# Interface changes in a minibinder against a thioredoxin family protein

A loop cysteine, the first in the Cys-x-x-Cys motif typical of thioredoxins, marked the binding site on the target, a thioredoxin family protein from Gammaproteobacteria. The binder was a 94-residue miniprotein. All structures and outcomes below were computed, and none was measured.

Target sequence: MTGITHGGRRTLDFYTTDGCHLCDQALEMLWPVAERRGFTVAPREIIGDAAAESAYGERIPVVRRADSGRELFWPFSETDLYRFLL

Starting binder sequence: SRELERLARQFDSADPEANRILREIYAYIGRNPDDAEARRLYRKLIFYNNKMKVAVKRMQAYGDNYAQRDAEKYRRAKEKFEKVKARILEILAQ

Co-folded model of the target and the binder:
């Protein structure tokens, strides 16, 4: 039994907002790396989520590991992503 | 309410302008890929424009029930939006 079952899932929350083309570019980079490492990417609209707005608003996009809560802020390279997903 | 109508009119004027400016700064970023400030301003402008949009939609949906809180959220977002817009326009005028 895993005591942190949801945290054992390989899910990345990708914080973004509607119409952010730079965020879309970052997501296009993230998707294949995440897939190769067995992560599922879950985009999250930040507007309407007070916690996400406060934490990330001006810094979108942000990649957050659901298992650890660790965050990677843009800009990031493909190398940064591989290191982050270890 | 009159406040809702006023804020909705302000947003209706601001949203098309924001979309135009976002297209222009996005094109600028393509020509100037090393300009980290321009990329940061792009993200801020769309963030604050979307906050204004949601505040208006909430006031339209809920009427006076939450209008004071949503109106304050709109006003704070608009203040930030205007500062970011001013800086973007300076960059685009270079």
């Amino acid at each position: 039994m895993t005591g942190i079952t949801h945290g054992g899932r390989r899910t990345l929350d990708f914080y973004t907002t509607d119409g952010c083309h730079l965020c879309d570019q970052a997501l296009e980079m993230l998707w294949p790396v995440a897939e190769r490492r067995g992560f599922t990417v879950a985009p999250r609209e930040i507007i309407g989520d007070a916690a996400a707005e406060s934490a990330y608003g001006e810094r979108i996009p942000v990649v957050r590991r659901a298992d650890s809560g660790r965050e990677l802020f843009w800009p990031f390279s493909e190398t940064d992503l591989y290191r982050f997903l270890l | 309410s009159r406040e809702l109508e006023r804020l909705a009119r302000q947003f209706d004027s601001a949203d098309p302008e924001a979309n135009r400016i976002l297209r222009e700064i996005y094109a600028y970023i393509g020509r100037n890929p090393d300009d980290a400030e321009a990329r940061r301003l792009y993200r801020k402008l769309i963030f604050y424009n979307n906050k204004m949009k949601v505040a208006v939609k909430r006031m339209q949906a809920y009427g006076d029930n939450y209008a004071q809180r949503d109106a304050e959220k709109y006003r704070r977002a608009k203040e930030k939006f205007e500062k970011v817009k001013a800086r973007i326009l300076e960059i685009l005028a270079q």

The binder's second helix supplied most of the interface. It ran from target Leu22 and Trp74, past the loop bearing Cys20, to target Ile47 and the acidic Glu53 and Glu58. The first helix added contacts around target Leu22. Each design was built from and compared with the running best, initially the starting binder.

## 1. Y48H + N50F

On helix 2, binder Tyr48 hydrogen-bonded to target Glu58, while Asn50 bonded to target Thr17 and the Asp18 backbone and touched Ile47. Y48H + N50F seemed to diminish predicted affinity sharply. The binder could not be placed reliably. Phenylalanine cannot form asparagine's hydrogen bonds, a plausible cost, although neither change was isolated.

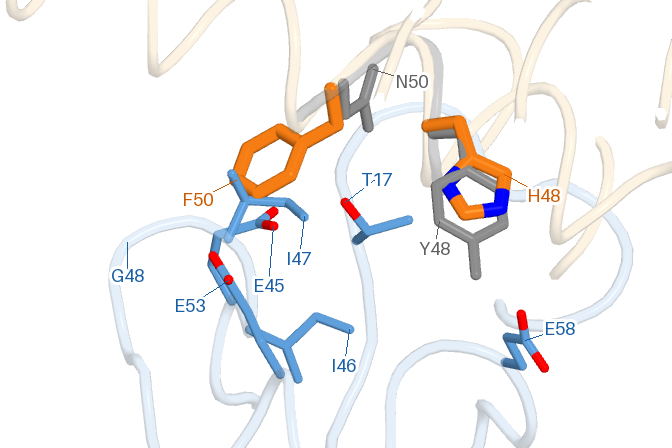
N50F and Y48H overlaid on the earlier pose near target Thr17, Ile47 and Glu58, with old side chains gray, new ones orange and target residues blue. Here and below, any dashes link polar atoms that lie close in one sampled model; the discussion ignores those that don't recur across predictions.

## 2. Y42W

Binder Tyr42, on helix 2, hydrogen-bonded to the backbone of target Gly19 and His21 and lay against Cys20 and Leu22. With Y42W introduced, predicted affinity fell steeply. No dependable binding geometry emerged. Tryptophan is bulkier and lacks the hydroxyl, so it probably could not meet the backbone around the cysteine in the same way.

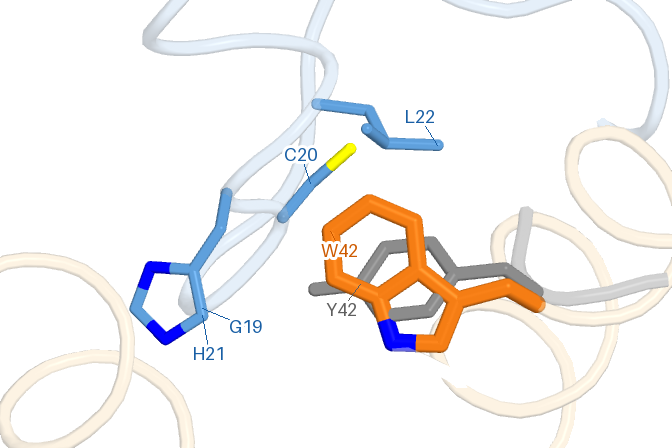
Y42W overlaid on the earlier pose beside target Gly19, Cys20, His21 and Leu22.

## 3. I46M

Binder Ile46, one turn further along, rested on target Thr17, Gly19 and Cys20. With I46M, the modelled complex seemed more loosely bound. Its arrangement was uncertain, but a long, flexible methionine may suit this loop less well than a compact, branched side chain.

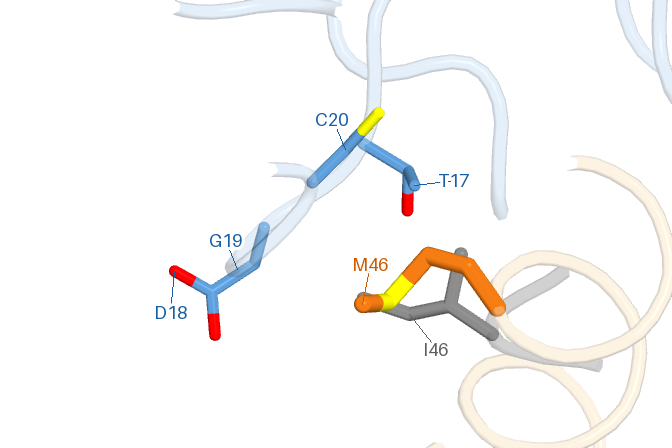
I46M beside target Thr17, Asp18, Gly19 and Cys20.

## 4. R39L + I46W + F47N

On helix 2, binder Arg39 touched target Leu22 and Trp74, and binder Ile46 met the cysteine loop. Binder Phe47 sat among target Ile46, Ile47, Glu53, Gly57 and Glu58. In this variant, the binder's predicted hold on the target was weaker. The new contacts were unresolved; crowding at the loop and loss of the phenyl ring were both possible causes.

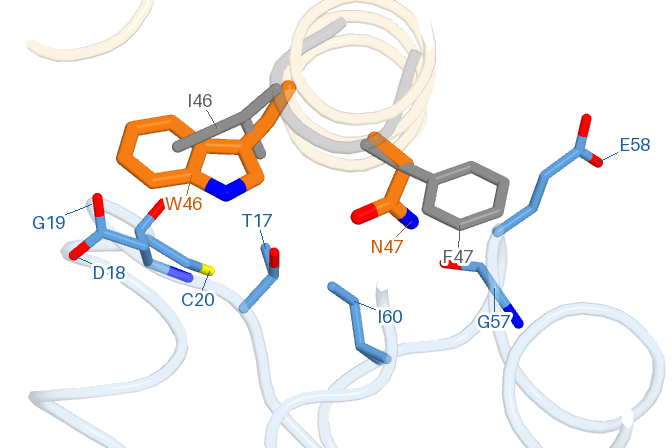
I46W and F47N overlaid on the earlier pose near target Thr17, Cys20, Gly57 and Glu58.

## 5. Y42H + N50K

Binder Tyr42 and Asn50 formed hydrogen bonds at opposite ends of the target segment from Thr17 to His21. Y42H + N50K appeared to reduce computed affinity greatly. No trustworthy pose resulted. Histidine may have been too short, and lysine too long, to preserve those bonds.

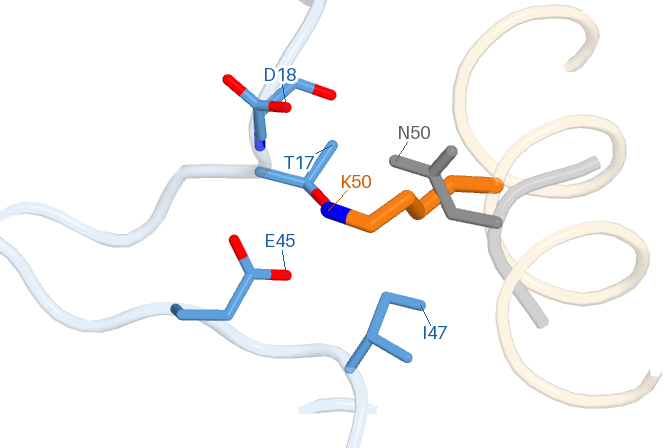
N50K near target Thr17, Asp18, Glu45 and Ile47.

## 6. K44Q + F47V + K53R

Binder Lys44 leaned on target Glu58, Phe47 lay between target Ile47 and Glu58, and Lys53, also on helix 2, grazed target Asp18. With these changes introduced, predicted affinity dropped sharply. The binder's placement was unclear. Valine probably covered less of the target than phenylalanine had, though the lysine replacements may also have mattered.

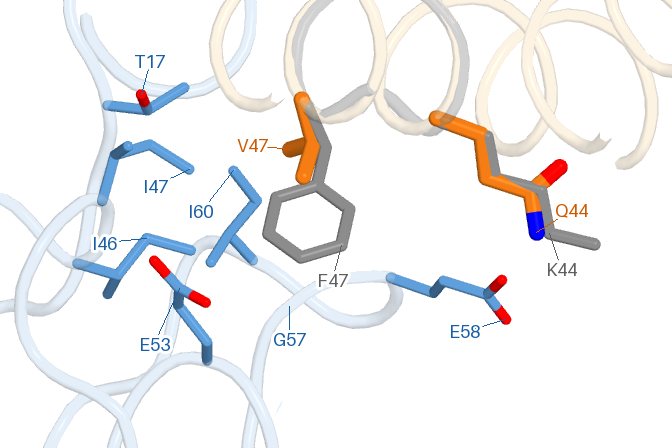
F47V and K44Q overlaid on the earlier pose near target Ile47, Glu53, Gly57 and Glu58.

## 7. K53Q + V54N

At the end of the interface, binder Lys53 brushed target Asp18, and binder Val54 contacted target Ile47. With K53Q + V54N, the modelled complex seemed far more loosely bound. Its geometry was unreliable. A polar amide facing isoleucine, or the loss of positive charge near aspartate, could have been responsible.

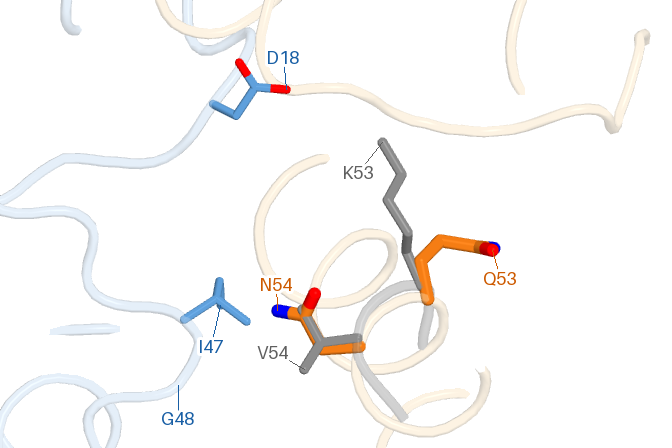
V54N and K53Q overlaid on the earlier pose beside target Asp18, Ile47 and Gly48.

## 8. Y26S + I46Q

Binder Tyr26, on helix 1, covered target His21 and Leu22 and hydrogen-bonded to Gln25, while binder Ile46 lay on the cysteine loop. In the Y26S + I46Q variant, the predicted hold was much weaker. Contacts could not be assigned. Both changes removed nonpolar surface, so either might have loosened the packing.

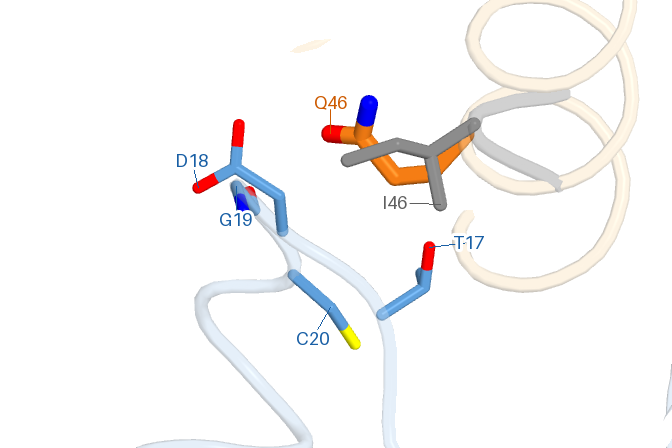
I46Q beside target Thr17, Asp18, Gly19 and Cys20.

## 9. Y42W + Y48K + K51Y

Binder Tyr42 bonded to the backbone flanking target Cys20, Tyr48 bonded to target Glu58, and Lys51 of helix 2 formed a salt bridge with target Glu53. The three changes seemed to diminish predicted affinity severely. No credible pose was obtained. Y42W had been similarly costly alone, which obscured any effect of the other two.

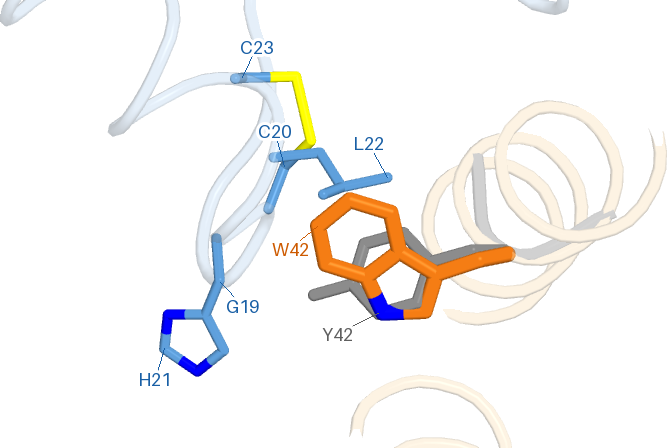
Y42W overlaid on the earlier pose beside target Gly19 through Cys23.

## 10. R43K + F47R

Binder Arg43, on helix 2, hydrogen-bonded to the backbone of target Ile60, and binder Phe47 lay against target Ile46, Ile47 and nearby residues. With R43K + F47R introduced, computed affinity fell a long way. The binding mode was undetermined. Despite the neighbouring glutamates, arginine may have been a poor substitute for a nonpolar ring, though its effect was not separated from that of R43K.

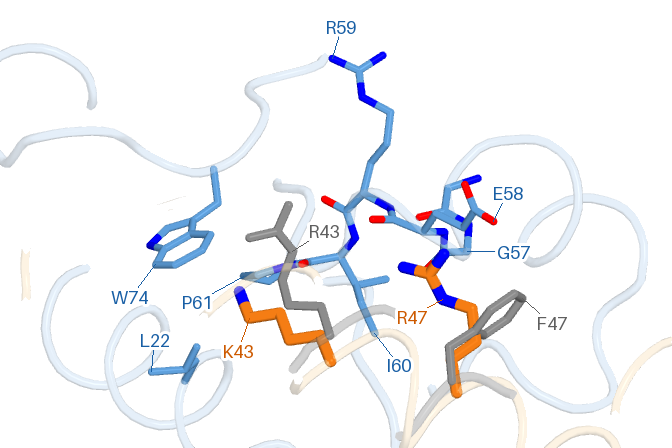
F47R and R43K overlaid on the earlier pose near target Gly57, Glu58, Ile60 and Trp74.

## 11. R43M + K44Y + N50Y

Binder Arg43 bonded to the target Ile60 backbone, Lys44 touched target Glu58, and Asn50 bonded to target Thr17 and Asp18. With all three replaced, the predicted complex seemed much looser. The binder had no well-defined position. Lost hydrogen bonds and added aromatic bulk were both plausible explanations.

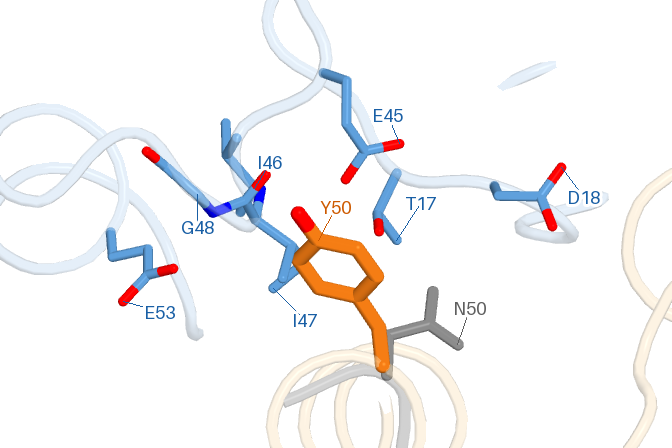
N50Y overlaid on the earlier pose near target Thr17, Asp18 and Ile47.

## 12. Y42W + F47M

Binder Tyr42 lay over target Cys20 and Leu22, while Phe47 spanned the patch between target Ile47 and Glu58. In the Y42W + F47M variant, the modelled hold was far weaker. As in the earlier designs containing Trp42, the pose was uncertain, so little could be inferred about methionine. The starting binder remained the running best.

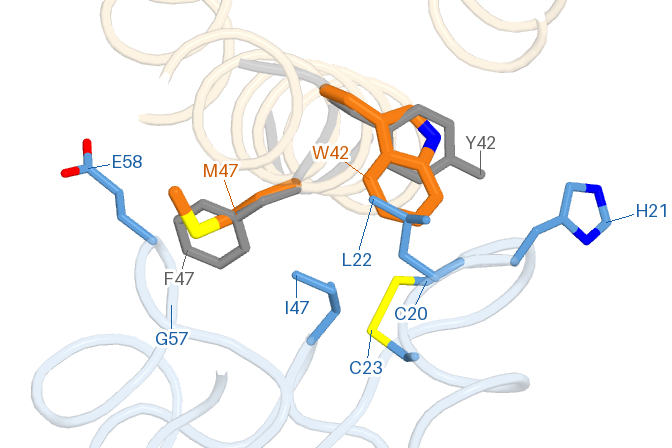
F47M and Y42W overlaid on the earlier pose near target Cys20, Leu22, Ile47 and Glu58.

## 13. R39E + I46V

Binder Arg39 rested against target Leu22 and Trp74, and binder Ile46 against target Thr17, Gly19 and Cys20. R39E + I46V seemed to enhance predicted affinity, and both changes were carried forward.

Glu39 kept both of arginine's contacts and added a hydrogen bond to target Trp74, whose indole NH can donate to a carboxylate. Val46 touched only target Cys20, on which binder Tyr42 no longer packed. The new bond or an easier fit at the loop may have helped, but neither change was tested alone.

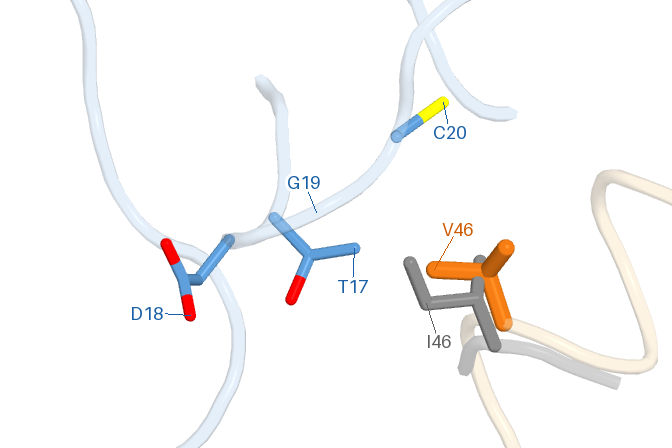
I46V beside target Thr17, Asp18, Gly19 and Cys20.

## 14. A14L + N19K + R43A

Binder Ala14 and Asn19, on helix 1, made no persistent target contact. In the running best, Arg43 touched target Leu22 and Trp74 and bonded to the Ile60 backbone. With these changes introduced, predicted affinity rose, and all three were kept.

Ala43 packed against target Ile60, while Leu14 and Lys19 still had no regular partner on the target. Binder Tyr42 regained target Cys20, Lys53 formed a salt bridge with target Asp18, and Glu39 lost target Leu22. A small residue at position 43 may have let the helix seat better, although the helix 1 changes could have contributed indirectly.

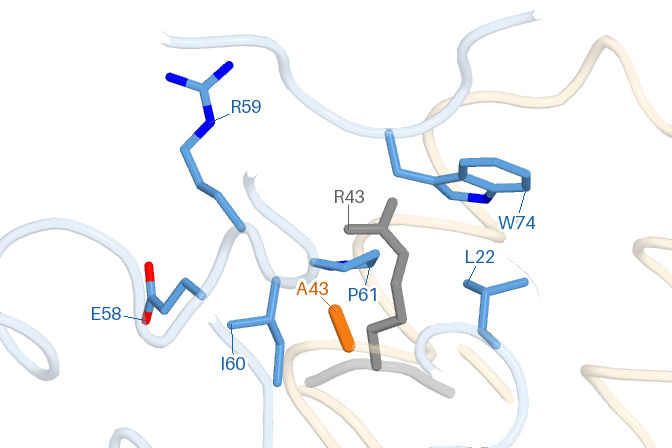
R43A near target Leu22, Ile60, Pro61 and Trp74.

## 15. V54A

Binder Val54 lay against target Ile47. With V54A, the modelled complex seemed more tightly bound, and this design became the running best. Ala54 only skimmed target Ile47, and the salt bridge from binder Lys53 to target Asp18 disappeared, so the contacts did not explain the gain. Alanine's greater tendency to form helices was one possible reason.

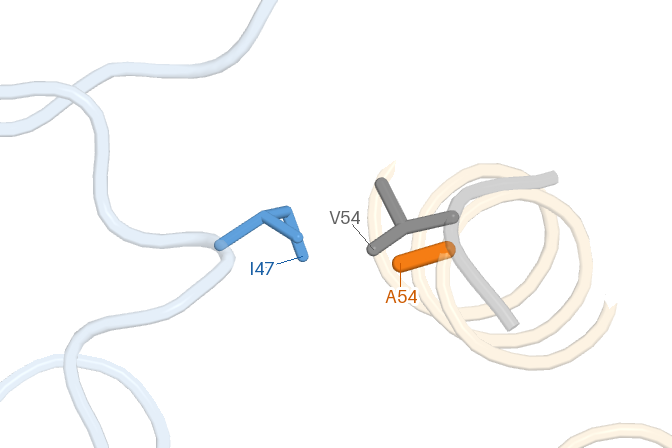
V54A beside target Ile47.

## 16. A43L

Binder Ala43 sat against target Ile60. In the A43L variant, the predicted hold on the target was much weaker. Leu43 met target Leu22 and Pro61 instead, and the binder shifted. Binder Tyr42, Val46 and Phe47 lost the contacts they had in the running best with target Cys20, Thr17 and Glu53, respectively. Leucine's branched bulk probably displaced the helix, whereas the earlier, more flexible arginine could be accommodated.

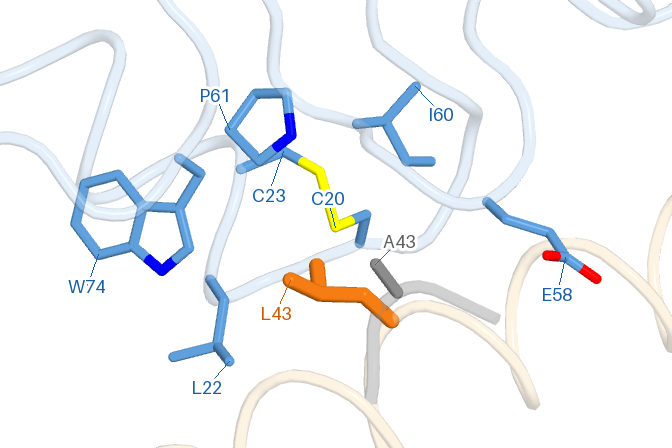
A43L among target Leu22, Ile60, Pro61 and Trp74.

## 17. N50E

Binder Asn50 still hydrogen-bonded to target Thr17 and the Asp18 backbone. With N50E introduced, computed affinity fell sharply. No reliable complex was obtained. Glutamate is longer, lacks the amide's hydrogen-bond donor and would bring negative charge near target Asp18, any of which might have disrupted the fit.

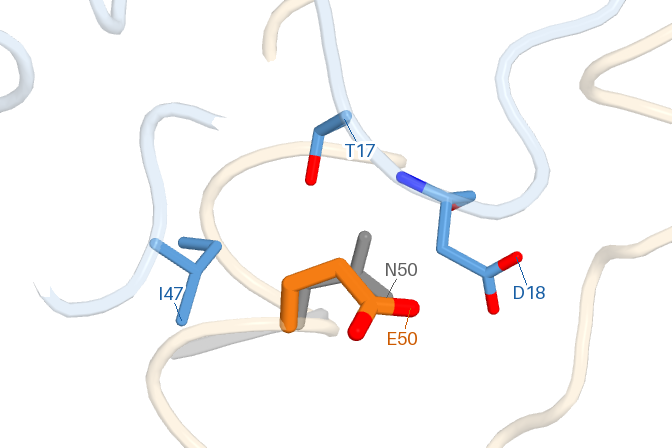
N50E overlaid on the earlier pose beside target Thr17, Asp18 and Ile47.

## 18. N50W

Besides bonding to the cysteine loop, binder Asn50 touched target Ile47. With N50W, the predicted complex seemed far more loosely bound. The indole's contacts could not be established. Together with the other replacements here, this suggested that the position needed asparagine's small size and neutral polar group.

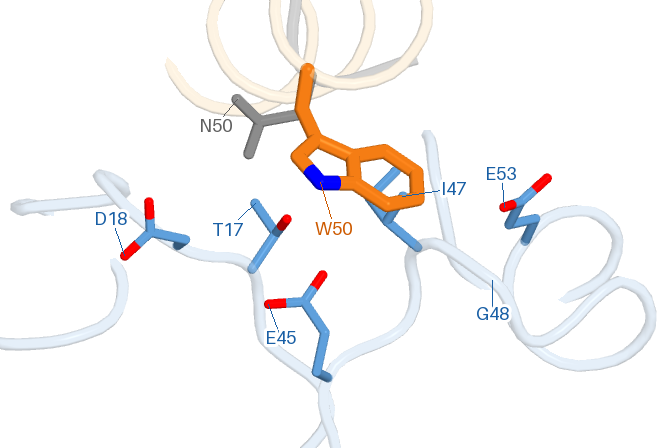
N50W overlaid on the earlier pose near target Thr17, Asp18, Ile47 and Glu53.

## 19. F47Y

Binder Phe47 contacted target Ile46, Ile47, Glu53, Gly57 and Glu58. In the F47Y variant, the binder's predicted hold was far weaker. Tyr47 touched the same residues, so the contacts left the loss unexplained. The added hydroxyl may have been partly buried without a hydrogen-bonding partner.

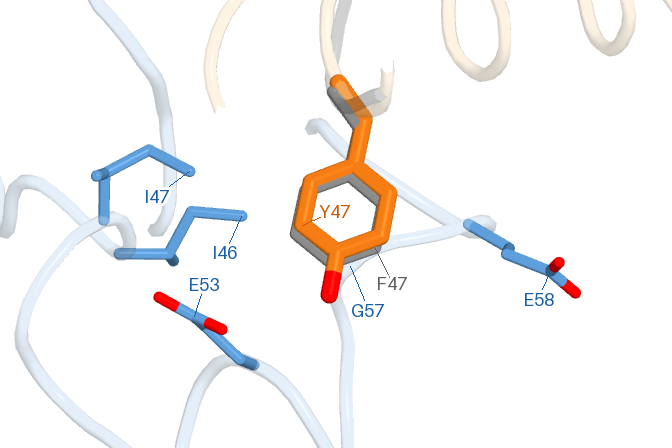
F47Y among target Ile46, Ile47, Glu53, Gly57 and Glu58.

## The best design and the target's preferences

Design 15 was the best overall. It carried A14L + N19K + R39E + R43A + I46V + V54A and was predicted to bind far better than the starting binder, through a confidently modelled interface.

Final binder sequence: SRELERLARQFDSLDPEAKRILREIYAYIGRNPDDAEAERLYAKLVFYNNKMKAAVKRMQAYGDNYAQRDAEKYRRAKEKFEKVKARILEILAQ

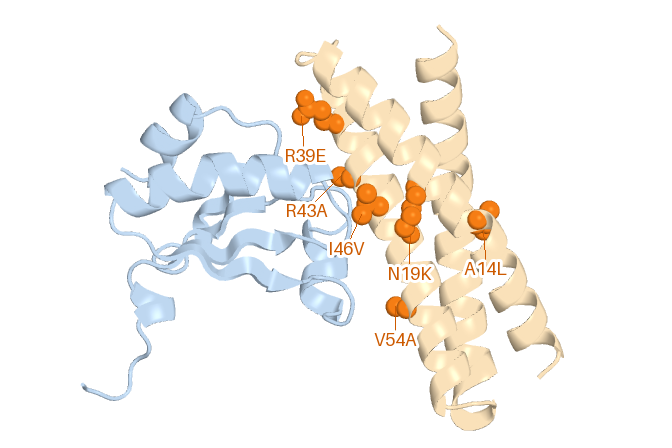
The whole final complex, with the target pale blue, the binder pale orange and side chains that differ from the start shown as orange spheres.

The predictions favored a helix anchored by binder Tyr42, Phe47 and Asn50. Tyr42 covered target Cys20 and Leu22 and bonded to the His21 backbone, Asn50 offered a short amide to target Thr17 and Asp18, and Phe47 set a nonpolar ring against target Ile46 and Ile47. Every design that replaced one of them was predicted to bind more weakly.

Around these anchors, the predictions favored small binder side chains: alanine at 43 against target Ile60, valine at 46 against target Thr17 and Cys20, and alanine at 54. Of these, only the gain from Ala54 was isolated. Polar contacts completed the interface, with binder Tyr26, Glu39, Tyr48 and Lys51 paired with target Gln25, Trp74, Glu58 and Glu53, respectively, although none of these positions was varied alone.

The single changes argued against leucine at binder position 43, methionine at 46, and an acidic or bulky residue at 50. Even conservative aromatic swaps, tryptophan at 42 and tyrosine at 47, were strongly disfavored by the predictions.